Mutations in a minibinder against the Alteromonadales protein "DNA damage-inducible gene in SOS regulon"

Target sequence: MAVIIKYVVERNGVEKMTFSSKKEADNYDKMLDVADQLTLMIKHAEPKMNEQQAENLGFYLSSQRNALQQVLKGQEFDASMIEDEE

Starting binder sequence: KIKLLIEFKMQGKSYLQEVELDLDDDDDDDEYDYRIEEITQPGPGELDPNTVVIVIKLRNKRGRVMKVEIYIKA

Here is the predicted structure of the unmutated complex.
Amino acid sequence: MAVIIKYVVERNGVEKMTFSSKKEADNYDKMLDVADQLTLMIKHAEPKMNEQQAENLGFYLSSQRNALQQVLKGQEFDASMIEDEE
Amino acid sequence: KIKLLIEFKMQGKSYLQEVELDLDDDDDDDEYDYRIEEITQPGPGELDPNTVVIVIKLRNKRGRVMKVEIYIKA
Repeated sequence: MAVIIKYVVERNGVEKMTFSSKKEADNYDKMLDVADQLTLMIKHAEPKMNEQQAENLGFYLSSQRNALQQVLKGQEFDASMIEDEE
Repeated sequence: KIKLLIEFKMQGKSYLQEVELDLDDDDDDDEYDYRIEEITQPGPGELDPNTVVIVIKLRNKRGRVMKVEIYIKA
């Protein structure tokens, strides 16, 4: 018998992403939690922003945590800091 | 890690499959550790009658859900 295992990250009954590694699923799950908090911060600063836009920005910033951390430490932003993987 | 012995039925015959799962997060925070909440066997997929899918619903202390989909092909 062949056995294949998939790990599915879910939010509010909606499947968000599927991984073949639990570590990747856990990392994605934590990234979504941070994205939610960043979305709340963005909406606080700009209450009239479109909800989807705020969510997209929160997700983006969370997915680019390494670049964000460098900027917060005082590094000048450069597009080369942006990573294609999460 | 835990070992599961999954008993399932396929085409009227019973089978037993051992599966090993890691339910602990790599993080040292136990709030991210998952517990098994529910185990279900959806019907044999429309695509392949020789494939059994077992779905294990996991929940951590933060209330987050992860589904483990186990595909067993004879």

All structures and binding outcomes here were predicted by computation, and none was measured.

1. The annotation for R to H at position 64 and E to P at position 69 of the binder was a predicted reduction in affinity. Both positions lost their steady contacts, and the binder adopted a different pose. Proline lacks an amide hydrogen and probably disrupted strand pairing with target K6, although the salt bridge from R64 to target D33 also disappeared.

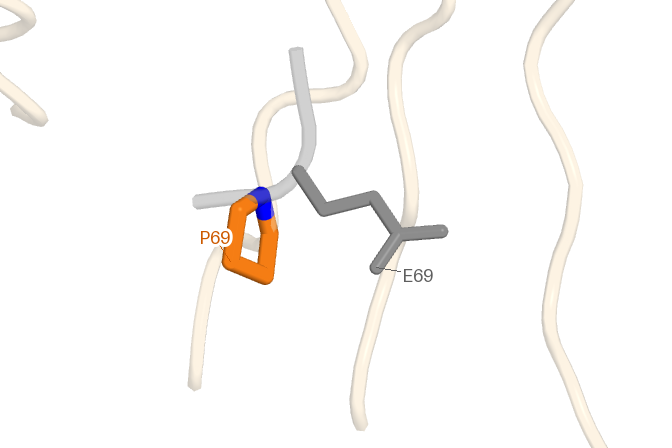
E to P at position 69, with the old binder laid onto the new pose (old side chain gray, new orange; target residues, blue elsewhere, were too distant to draw). Here and below, any dashes link polar atoms that lie close in one sampled model; the text goes by what most predictions agree on, which may be fewer bonds.

2. The model indicated that D to E at position 26, V to M at 68 and I to D at 72 weakened the interface. M68 still lay against target Y7, but D72 only grazed target M1, where isoleucine had packed. A carboxylate probably suited this nonpolar neighbour poorly.

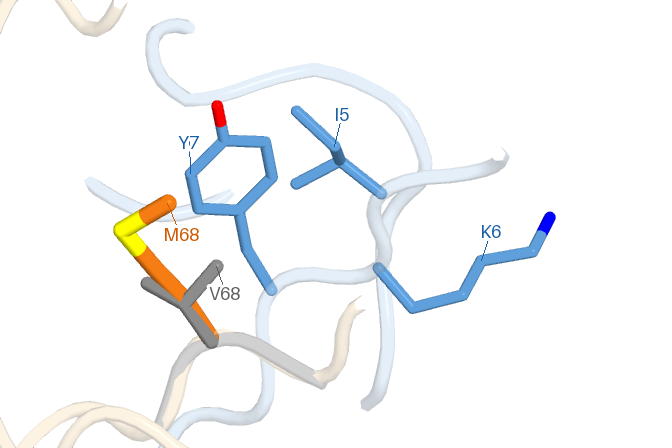
V to M at position 68, with target I5, K6 and Y7.

3. Under M to I at position 10, L to Q at 21 and Y to L at 34, predicted affinity went down. Leucine could not reproduce the hydrogen bond from Y34 to target D29, and binder D25 and D27 lost their salt bridges to target K30. New contacts from binder N60 and R62 apparently did not compensate.

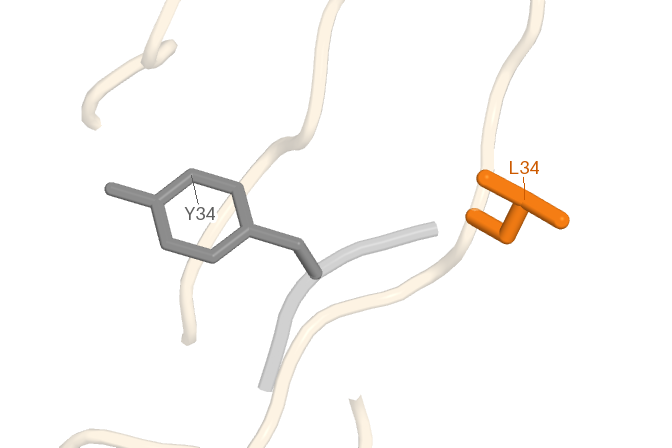
Y to L at position 34, with the old binder laid onto the new pose and no target residue near enough to draw.

4. G to R at position 43 with E to K at 69 was annotated as affinity-enhancing in the prediction. K69 kept the backbone bond to target K6 and the packing on target V8, while a repulsion from target E15 became a salt bridge. R43 made no steady contact, so the charge reversal was the likelier cause, though it was not tested alone. This design became the parent sequence.

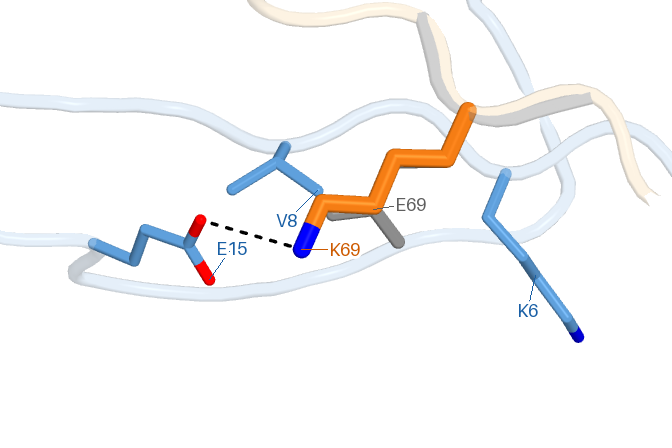
E to K at position 69, with target K6, V8 and E15.

5. According to the model, L to S at position 16 and V to I at 65 left the interface about as strong as before. I65 preserved valine's backbone bond and packing with target E10, and S16 merely brushed target M1. Neither mutation was retained.

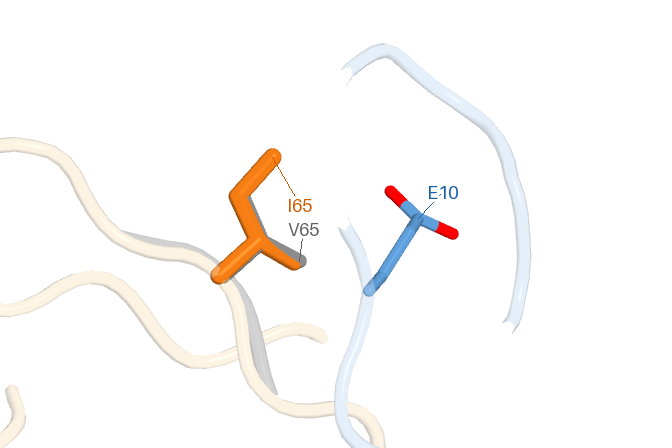
V to I at position 65, with target E10.

6. Under R to E at position 64, V to R at 65, K to E at 69 and A to L at 74, predicted affinity fell sharply. E64 gained a salt bridge to target R11 but faced the acidic target D29 and D33, while E69 restored the repulsion from target E15. These mismatches probably added to the loss of packing between position 65 and target E10.

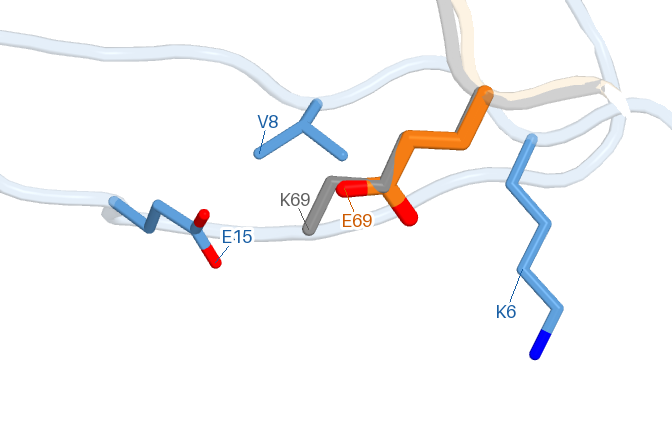
K to E at position 69, with target K6, V8 and E15.

7. The annotation for R to W at position 64, K to E at 67 and K to N at 69 was a large predicted loss of affinity. Salt bridges to target D33, E10 and E15 all vanished, and E67 placed a like charge beside target E10. The backbone bonds at 67 and 69 survived, suggesting that strand pairing alone was insufficient.

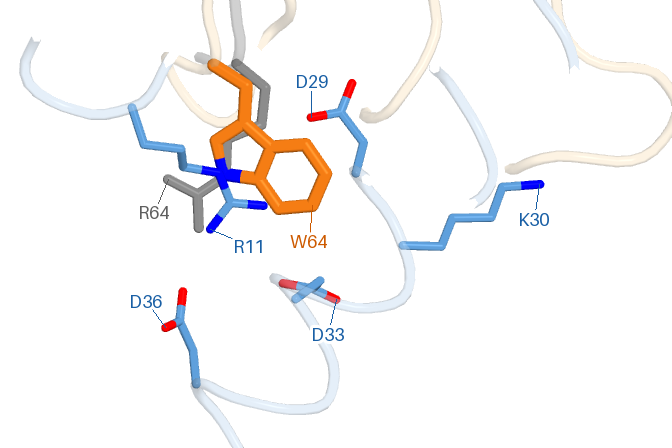
R to W at position 64, with target R11, D29, K30, D33 and D36.

8. The model indicated that V to Y at position 19 and Y to V at 34 greatly weakened the interface. Y19 gained packing against target I5, but V34 gave up the hydrogen bond to target D29. Binder V65 also lost its backbone bond and packing with target E10, so one end of the paired strand may have loosened.

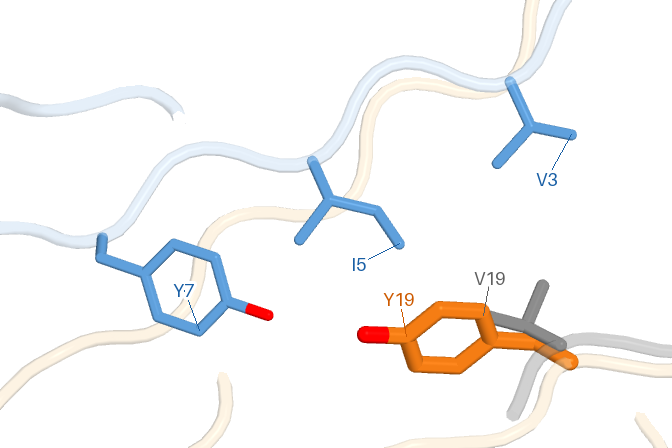
V to Y at position 19, with target V3, I5 and Y7.

9. With F to E at position 8, L to H at 23, V to L at 65 and K to R at 67, computed affinity declined. R67 bridged both target E10 and E15, but E8 abandoned the packing on target M1 and L65 lost the backbone bond to target E10. Binder Y15 and Q17 also lost packing, and together the losses apparently outweighed the gains.

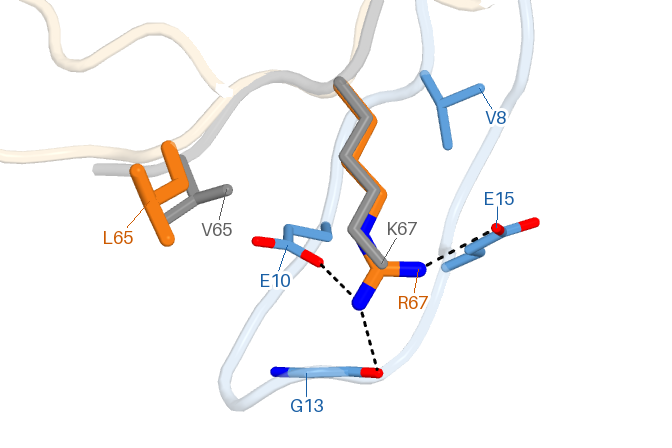
K to R at position 67 and V to L at 65, with target V8, E10, G13 and E15.

10. R to L at position 64 with K to Y at 69 was predicted to be affinity-reducing. L64 rested against target D29 and D33 without complementing their charge, and Y69 offered target E15 a hydrogen bond in place of a salt bridge. These contacts were probably poorer substitutes on such acidic surfaces.

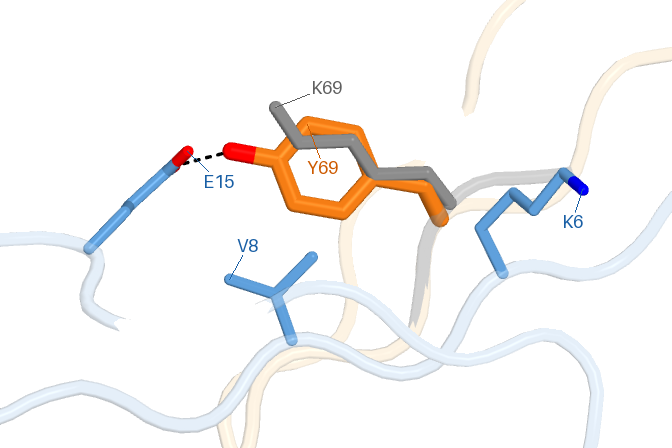
K to Y at position 69, with target K6, V8 and E15.

11. In the model, Q to V at position 17 and R to Q at 64 weakened the interface severely. In the parent sequence, Q17 had packed against target V3 and R64 had paired with target D33. The new design could not be placed reliably on the target, so its contacts offered no explanation.

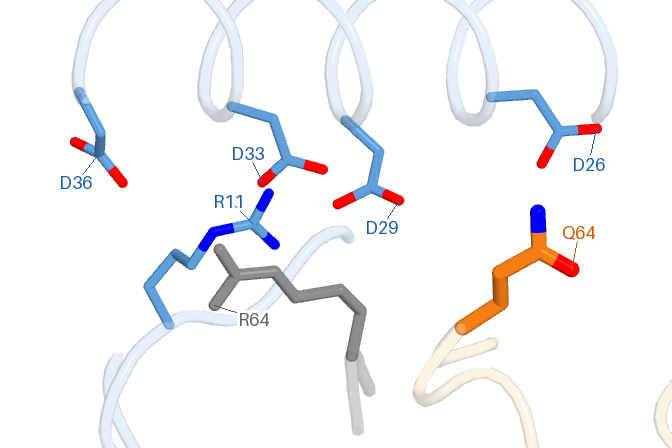
R to Q at position 64, laid onto the earlier design's pose, with target R11, D26, D29, D33 and D36.

12. Under L to Y at position 21 and K to Q at 69, predicted affinity dropped steeply. Y21 lost leucine's packing against target I5, while the uncharged Q69 kept its backbone bond but had no salt bridge to target E15. Either loss, or both, could have been responsible.

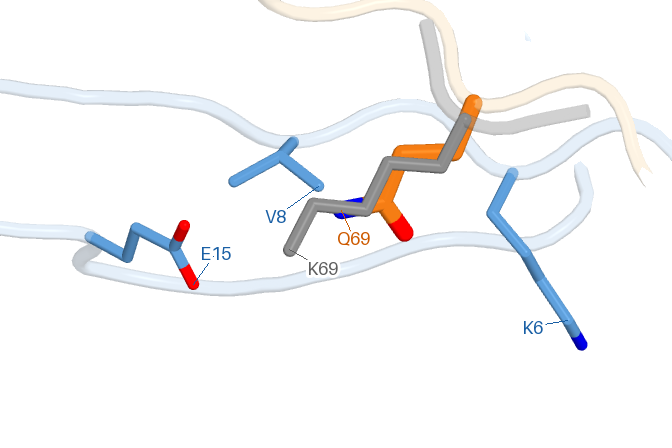
K to Q at position 69, with target K6, V8 and E15.

13. The computed annotation for D to E at position 27 and K to N at 73 was affinity-neutral. N73 kept the bond to target A2, as expected for a main-chain contact. E27 lost the salt bridge to target K30 at little apparent cost. The parent sequence was unchanged.

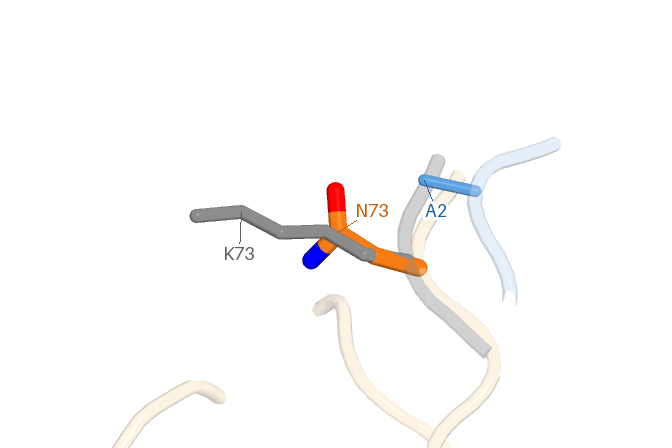
K to N at position 73, with target A2.

14. The model indicated that Q to I at position 17, D to W at 27 and A to W at 74 weakened the interface. W27 traded the salt bridge to target K30 for packing on target D26, and I17 lost the contact with target V3. W74 settled against target M1 while binder F8 and Y15 left it, suggesting that the added bulk merely replaced existing packing.

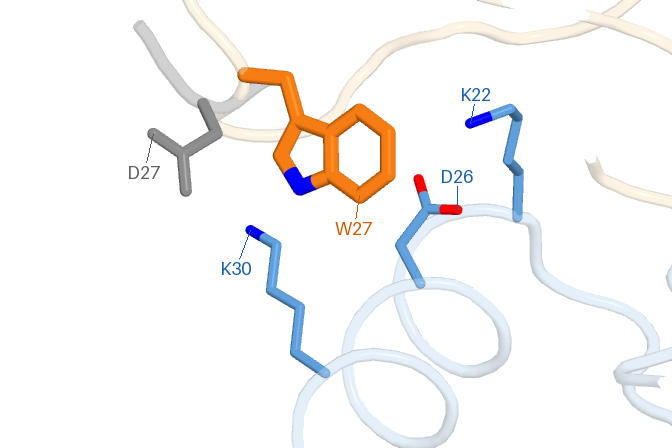
D to W at position 27, with target K22, D26 and K30.

15. Under V to L at position 19 and D to K at 25, predicted affinity held steady. L19 packed against target V3. K25 shed both a repulsion from target D26 and a salt bridge to target K30, changes that may have cancelled. Neither mutation was carried forward.

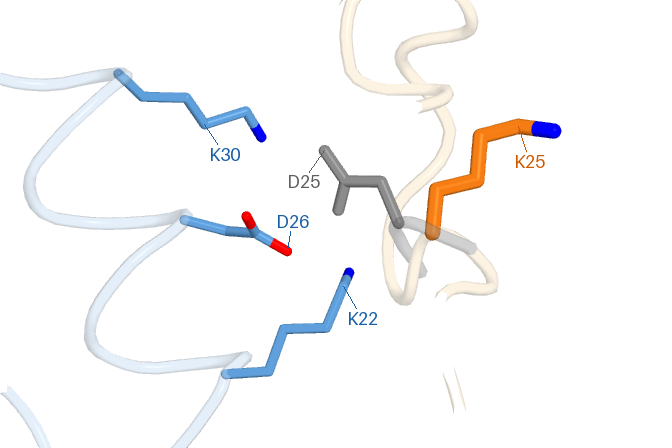
D to K at position 25, with target K22, D26 and K30.

16. The annotation for D to S at position 26, V to I at 65 and K to L at 67 was a predicted gain in affinity. L67 kept its backbone bond and exchanged the salt bridge to target E10 for packing against target V8 and E15. S26 lost a salt bridge to target K23, and I65 behaved as in design 5. Nonpolar packing at 67 was a plausible cause, though not an isolated one. All three mutations entered the parent sequence.

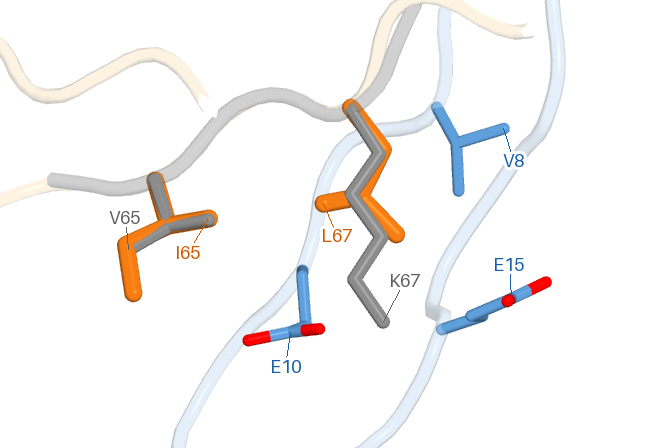
K to L at position 67 and V to I at 65, with target V8, E10 and E15.

17. According to the model, D to K at position 24, R to N at 64, I to F at 72 and A to D at 74 strengthened the interface. N64 replaced arginine's salt bridges with hydrogen bonds to target D29 and D33, and removed a positive charge beside target R11. F72 extended its packing from target M1 to V3, K24 made a backbone hydrogen bond to target K22, and D74 remained peripheral. Their contributions could not be separated, and the design became the parent sequence.

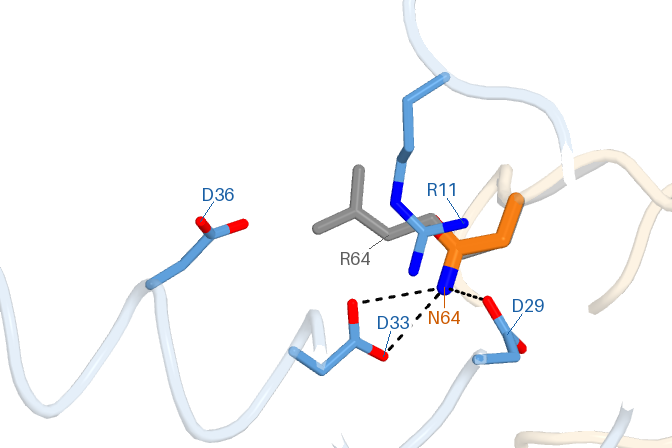
R to N at position 64, with target R11, D29, D33 and D36.

18. Under Y to F at position 32, N to S at 64 and D to L at 74, predicted affinity went down sharply. Lacking the hydroxyl, F32 lost the hydrogen bond to target D33, and its packing along that helix also disappeared. The shorter S64 still bonded to target D29 but no longer reached target R11 or D33, while L74 scarcely met the target. Losing both bonds to target D33 probably contributed.

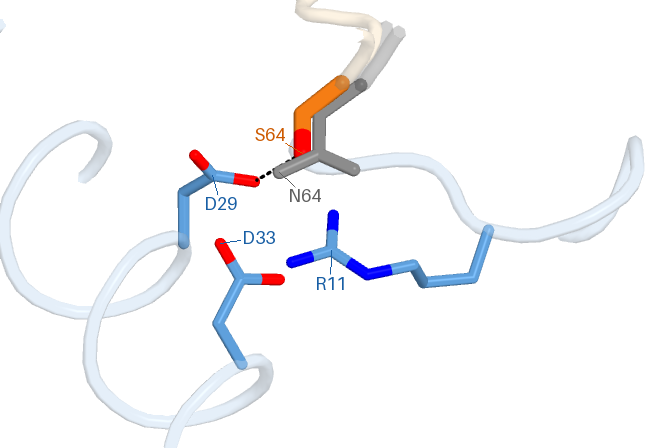
N to S at position 64, with target R11, D29 and D33.

Design 17 was the best overall, combining the mutations of designs 4, 16 and 17. Its interface was confidently modelled, and its predicted binding was far better than that of the starting binder.

Final binder sequence: KIKLLIEFKMQGKSYLQEVELDLKDSDDDDEYDYRIEEITQPRPGELDPNTVVIVIKLRNKRGNIMLVKIYFKD

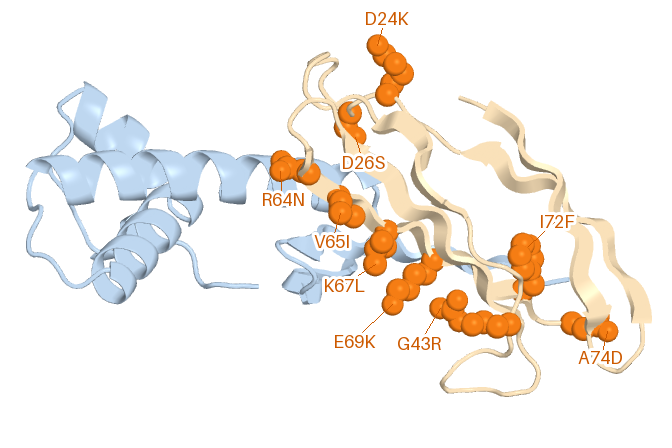
The final complex, with the target pale blue, the binder pale orange and side chains that differ from the start as orange spheres.

Taken together, the predictions favored a binder strand whose positions 65, 67, 69, 71 and 73 paired through the backbone with target E10, V8, K6, I4 and A2. Side-chain preferences were inferred from grouped mutations. They pointed to β-branched V or I at 65, leucine at 67 over target V8, and lysine at 69 opposite target E15. Nonpolar binder residues covered the rest of the target strand, with M66 and V68 on target Y7, I70 on target I5, and F8 and F72 on target M1. At the acidic target helix, the predictions favored hydrogen-bonding side chains, namely tyrosine at 32 and 34 and asparagine at 64.

Designs fared worse in the predictions when they placed proline in the pairing strand, acids opposite target E10 or E15, or charge at binder positions 8 or 72, and when they replaced K69, Y32 or Y34. Polarity alone did not appear sufficient at 64, since designs with H, E, Q or S there all lost predicted affinity.